Minibinder variants against the beta sliding clamp

The target is the beta sliding clamp from Flavobacteriia.

Target sequence: MKFIVSSAQLLKQLQILGGVINANNTLPILDNFLFEIEDNNLKISSSDLETTMSSVLEVEADSNGIIAIPAKLLLDTLKTFPEQPLTFTVEENNTIEISSNSGKYALAYASGEEFPAAVTLDSPSTTMIKGSVLSVAISKTIFDSYL

Starting binder sequence: NDDDDEDEPKAIIVPSAYIKDGDKYAIASIKFTSDSDKEVEYEELLLEVKTPKYEATKYIKNKDNDKVIIRKAPGFIVKDDDDVKVTVMSRKKQ

Modelled complex:
Amino acid sequence: MKFIVSSAQLLKQLQILGGVINANNTLPILDNFLFEIEDNNLKISSSDLETTMSSVLEVEADSNGIIAIPAKLLLDTLKTFPEQPLTFTVEENNTIEISSNSGKYALAYASGEEFPAAVTLDSPSTTMIKGSVLSVAISKTIFDSYL
Amino acid sequence: NDDDDEDEPKAIIVPSAYIKDGDKYAIASIKFTSDSDKEVEYEELLLEVKTPKYEATKYIKNKDNDKVIIRKAPGFIVKDDDDVKVTVMSRKKQ
Repeated sequence: MKFIVSSAQLLKQLQILGGVINANNTLPILDNFLFEIEDNNLKISSSDLETTMSSVLEVEADSNGIIAIPAKLLLDTLKTFPEQPLTFTVEENNTIEISSNSGKYALAYASGEEFPAAVTLDSPSTTMIKGSVLSVAISKTIFDSYL
Repeated sequence: NDDDDEDEPKAIIVPSAYIKDGDKYAIASIKFTSDSDKEVEYEELLLEVKTPKYEATKYIKNKDNDKVIIRKAPGFIVKDDDDVKVTVMSRKKQ
């Protein structure tokens, strides 16, 4: 599995998703981001067993795959890069290589199969709203709290 | 779905948010209510929130089976013209 992604786009998404990850996990796999590639879409997930958050990025990928990457180490590594394309290459020795304009980095990865499966329930009830509805409601709530 | 005979939870978005670096960040708390004076009788609830770029789920198991109040949903970036899809799923008691 090999994919190309913008360093700045990836870091921005991972910083948001990292907010879901607990400092002390009973399941060690939850210290990781789940990376799922399907066609040219990278889905990245984080979880604390109650909350799961995901983001999708368009990438250039050569194959599908599922891996778990240590969140803290990946975030710390990405913060060292200026904005540039990064190539991620999965190696056989449980490492993922990150190739940048200035060099190569290797991180350990884990099997994505250990990542908790999403819970599903019956009887979905779906509502569509505009983001502006959330923005207006948020502003009103902050104002009311001040009084 | 205004039918009071159906025992489906209703989602009320309780907004909580902040602005950072000019971007609007929305943290939505979803409250489940019913039309009756009774407390919500759901054993399990799953909230799903989808935007063009993010999806988030919150799973809640009601230990006491009396009342479920969801105070926090995951925070994510929402633009004013984004379509936000909110889905509530449930498993009733018995």

All interfaces here are modelled, and the effects on binding are computed from them, not measured.

1. The swaps D23T and K79Q together leave predicted affinity about level. Binder Asp23 forms a salt bridge with target Lys12, whereas neutral Thr23 finds no lasting partner. Binder loop position 79 only grazes target Gly131 and Ser132 as either lysine or glutamine. The salt bridge appears dispensable, and the starting design remains the parent.

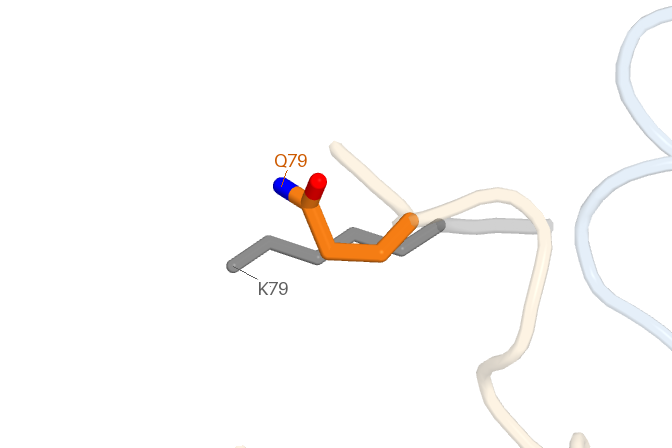
K79Q, with the old side chain gray and the new one orange; target residues, blue in close-ups, are too distant to appear here. The close-ups each come from a single predicted structure, whose polar contacts are dashed; the text goes by what most predictions agree on, which may be fewer bonds.

2. I77P comes out far ahead in the prediction. At this binder loop position, both isoleucine and proline rest against Ile16 on a target helix. Elsewhere, binder Pro15, Ala17 and Tyr54 lose their packing against target Ala137, Ile138 and Met53, respectively. The contacts do not explain the gain, though proline's restricted backbone may hold the loop in a favorable shape. This variant becomes the parent.

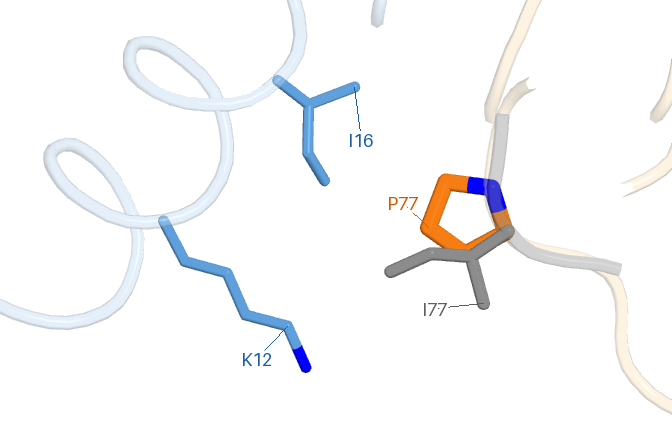
I77P beside target Lys12 and Ile16.

3. T57H ranks alongside the parent and is set aside. Either residue, in binder strand 4, makes a backbone hydrogen bond with target Thr52, a pairing that needs no particular side chain. Binder Ala17 and Lys24 pick up contacts with target Ile138 and Ser135, respectively, while binder Ala56 leaves target Met53.

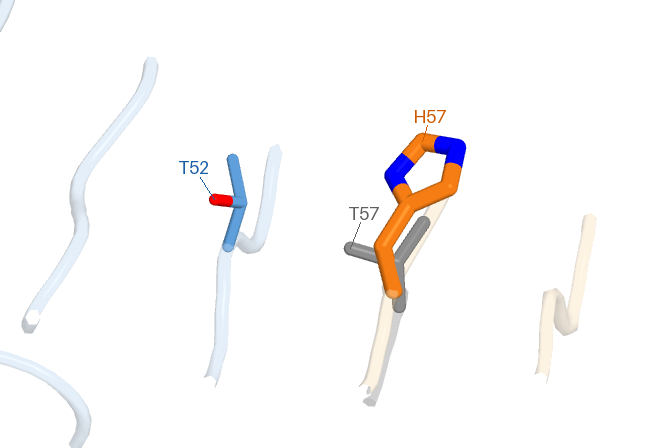
T57H beside target Thr52.

4. With I19V, the prediction hardly moves. Ile19 in binder strand 1 lies against target Val136, and the shorter valine has no consistent target contact. That hydrophobic contact seems to contribute little. The parent keeps Ile19.

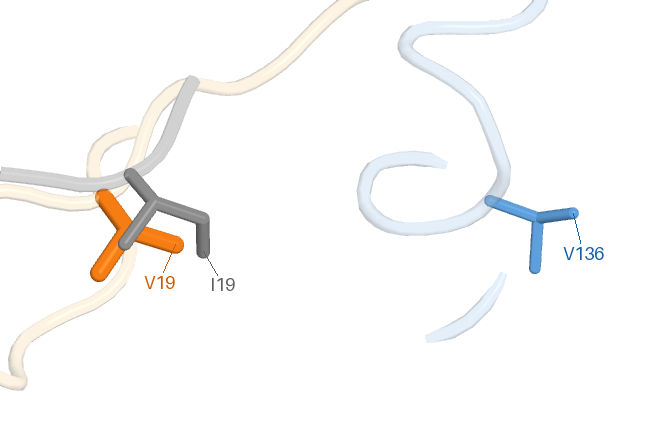
I19V with target Val136.

5. Predicted affinity rises with K24L and M89Y, and both are carried forward. In binder strand 2, Lys24 hydrogen-bonds to the backbone of target Gly131 and leans on target Val136, while Leu24 only brushes target Leu134. In strand 6, Tyr89 covers target Leu121 and Pro124 as methionine does. Binder Asp80 loses its backbone bond to target Gly131. An aromatic ring may suit the nonpolar leucine and proline surface, but neither swap can be credited alone.

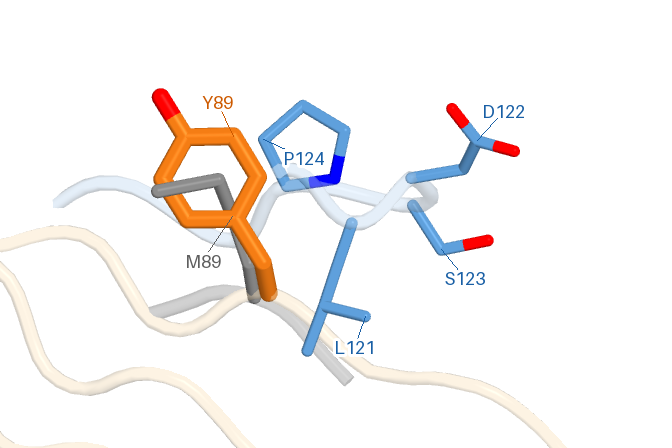
M89Y with target Leu121, Asp122, Ser123 and Pro124.

6. T57N is about as likely to bind as the parent, by the model, and is not kept. Asparagine preserves the backbone pairing with target Thr52. Binder Tyr54 loses its hydrogen bond to target Gln13, and binder Tyr59 its packing against target Glu50, at no evident cost.

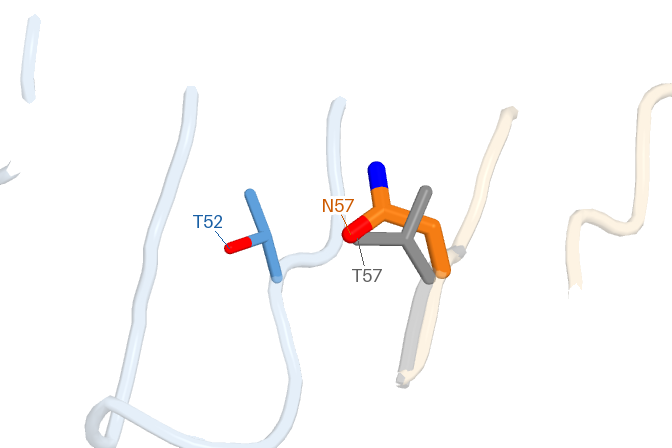
T57N beside target Thr52.

7. F76A ranks lower. Phe76 reaches from a binder loop onto Met53 in a target strand, which alanine can scarcely reach. Removing the ring probably leaves this hydrophobic spot poorly filled. Binder Tyr54 now meets that methionine, and binder Asp80 regains its backbone bond to target Gly131, but these do not make up the loss. Phe76 stays.

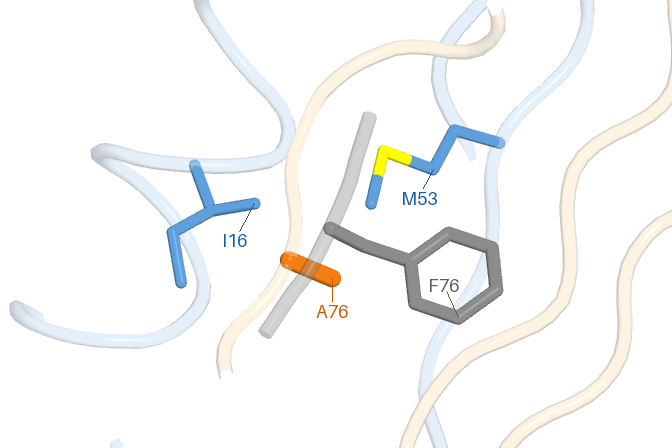
F76A with target Ile16 and Met53.

8. R71W comes out ahead in the prediction and gives the new parent. Arg71 in binder strand 5 has no stable target contact, and tryptophan only skims target Thr51. Hydrogen bonds from binder Tyr54 to target Gln13 and from binder Lys58 to target Thr51 disappear. These contacts offer no clear reason for the improvement.

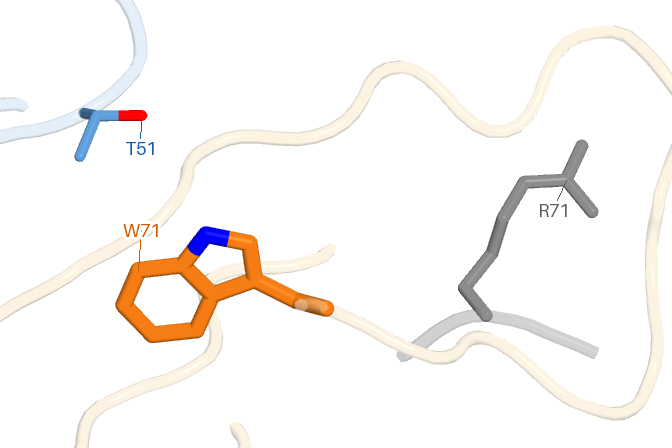
R71W near target Thr51, with the old binder overlaid on the new pose.

9. T57Q leaves the ranking essentially unchanged. Glutamine retains the backbone bond to target Thr52, and its longer side chain adds a hydrogen bond to the backbone of target Val119, which binder Leu46 now also contacts. The added bond may do little more than replace one with water. The parent keeps Thr57.

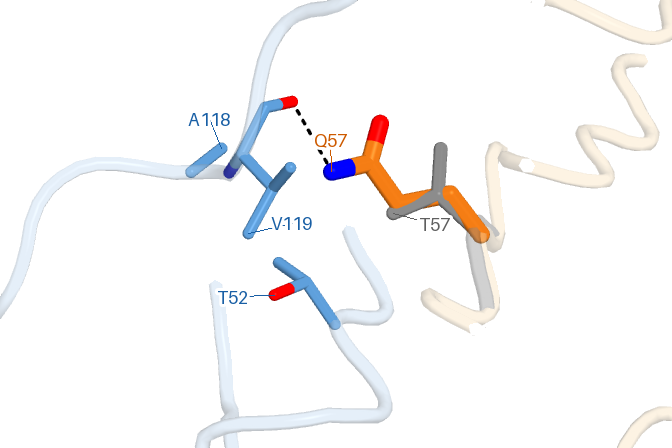
T57Q with target Thr52, Ala118 and Val119.

10. Predicted affinity holds steady with Y18V. Tyr18 in binder strand 1 has only a glancing contact with target Leu134, whereas Val18 sits against target Phe143. Binder Lys20 and Tyr25 also meet that ring, and Lys20 reaches target Leu147. The extra packing brings no apparent benefit, and the swap is dropped.

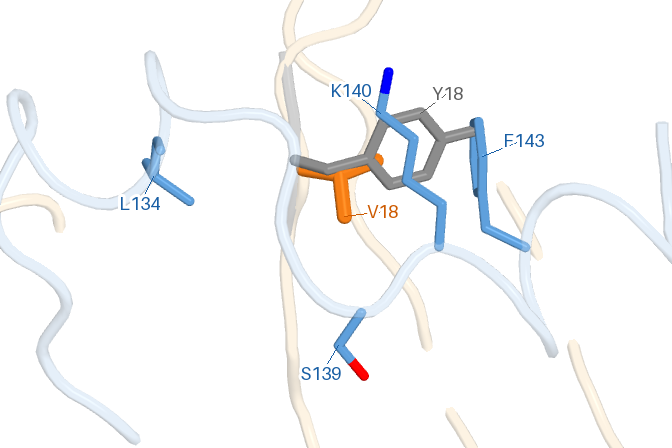
Y18V with target Leu134, Ser139, Lys140 and Phe143.

11. The variant with L45V and K79T roughly ties with the parent. Before and after, binder position 45 in strand 3 just grazes target Leu121, as loop position 79 does target Gly131. Both seem too peripheral for these side chains to matter, and neither swap is kept.

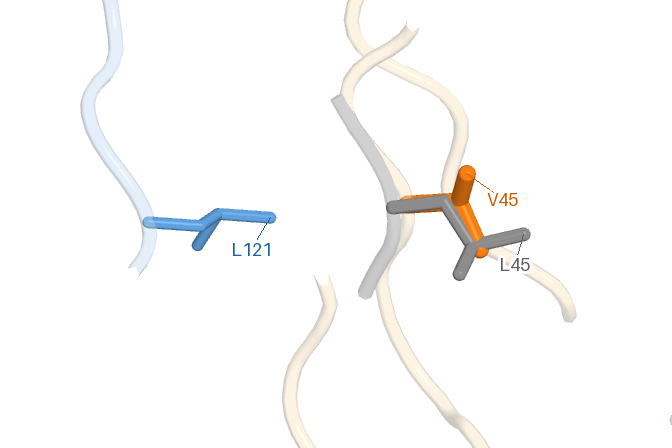
L45V near target Leu121.

12. L46F and Y54G together fall far behind in the prediction and are discarded. Tyr54 in binder strand 4 spans target Gln13 and Ile16 on the helix and Ser55 on a strand; glycine makes only faint contact with target Ser54 and Ser55. Binder position 46, in strand 3, shifts from target Leu121 to Val119.

Binder Lys53 also loses its backbone bond to target Val56, and binder Ala56 and Pro77 come away from target Met53 and Ile16, although binder Pro74 and Phe76 find new packing nearby. Replacing a large ring with flexible glycine plausibly loosens this region, but the effect of L46F cannot be separated out.

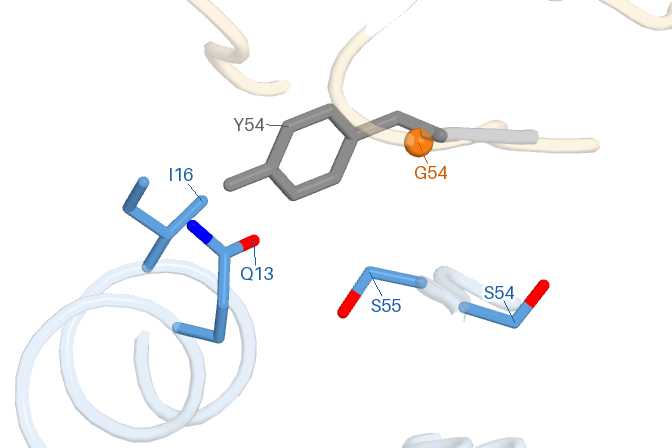
Y54G with target Gln13, Ile16, Ser54 and Ser55.

13. V68I makes no appreciable difference to the ranking. Neither valine nor isoleucine at this position in binder strand 5 keeps a contact with the target, so the added carbon presumably has little to offer the interface. The parent stands.

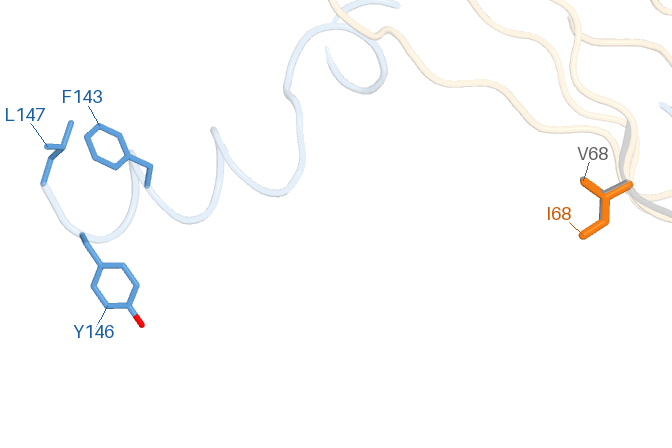
V68I with target Phe143, Tyr146 and Leu147.

14. With P15H, predicted affinity falls sharply. Pro15 in binder strand 1 nestles against the target strand at Ser125, Thr126 and Thr127, while histidine holds no target contact. Binder Ile13 loses its backbone hydrogen bond to target Ser125, and binder Pro74 and Tyr89 lose packing against target Thr51 and Asp122, respectively. A new hydrogen bond from binder Trp71 to target Thr51 and packing of binder Val78 against target Gly131 do not compensate. The larger, polar ring probably cannot fit where proline does, and Pro15 stays.

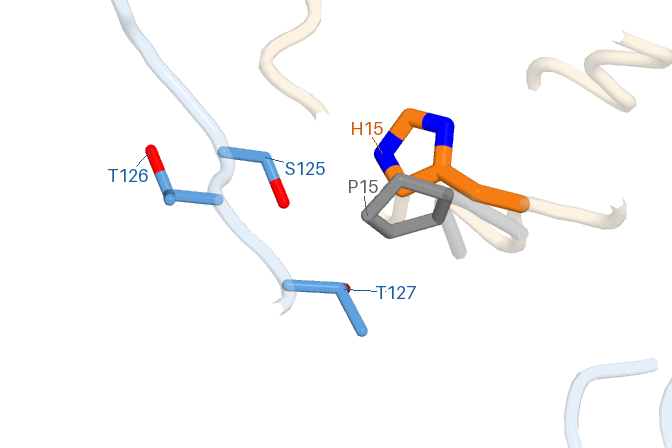
P15H with target Ser125, Thr126 and Thr127.

15. V84I ranks about even with the parent and is not adopted. In binder strand 6, isoleucine keeps the backbone bond to target Ile129 but loses valine's contact with target Leu134, while binder Leu46 gains one with target Val119. The strand pairing may matter more here than the exact branched side chain.

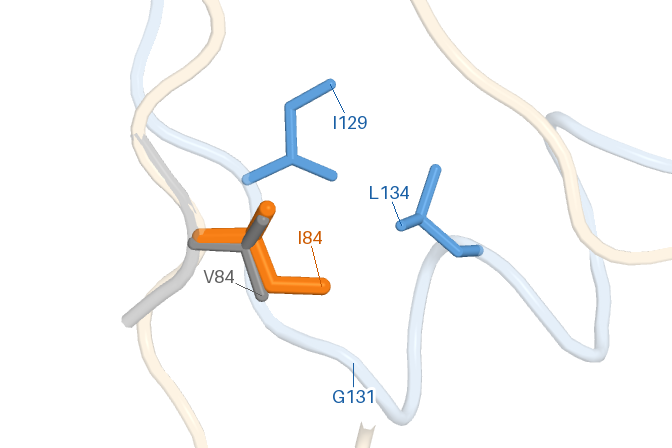
V84I with target Ile129, Gly131 and Leu134.

The best design overall is variant 8, which carries K24L, R71W, I77P and M89Y. It ranks far above the start, and its interface is predicted with confidence.

Final binder sequence: NDDDDEDEPKAIIVPSAYIKDGDLYAIASIKFTSDSDKEVEYEELLLEVKTPKYEATKYIKNKDNDKVIIWKAPGFPVKDDDDVKVTVYSRKKQ

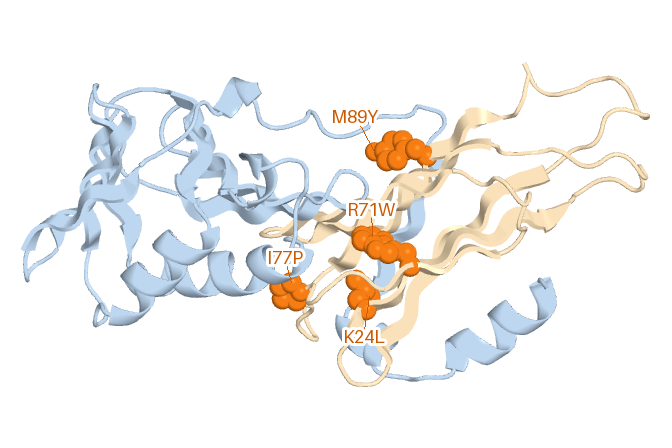
The final complex, with the target pale blue, the binder pale orange and the side chains that differ from the start as orange spheres.

The predictions favor a binder that pairs its backbone with the target's strands. Binder residues 53 to 59 run along target Glu50 to Val56, and binder residues 84 to 90 along target Asp122 to Ile129. Binder Lys58 and Asp83 add salt bridges to target Glu50 and Lys130, though no swap tests them. With the pairing intact, binder position 57 accepts several polar side chains, and position 84 takes valine or isoleucine.

Around that framework, the model prefers rings on the binder: compact Pro15 against target Ser125 to Thr127, Pro77 against target Ile16, and aromatic Phe76 on target Met53. Binder Trp71 is favored for unclear reasons. Support for binder Tyr54 against the target helix, Leu46 and Tyr89 against target Leu121, and binder Leu24 comes only from paired swaps. The predictions argue against histidine at binder position 15, alanine at 76, and glycine at 54 combined with phenylalanine at 46, and they give no reward for extra contacts around target Phe143.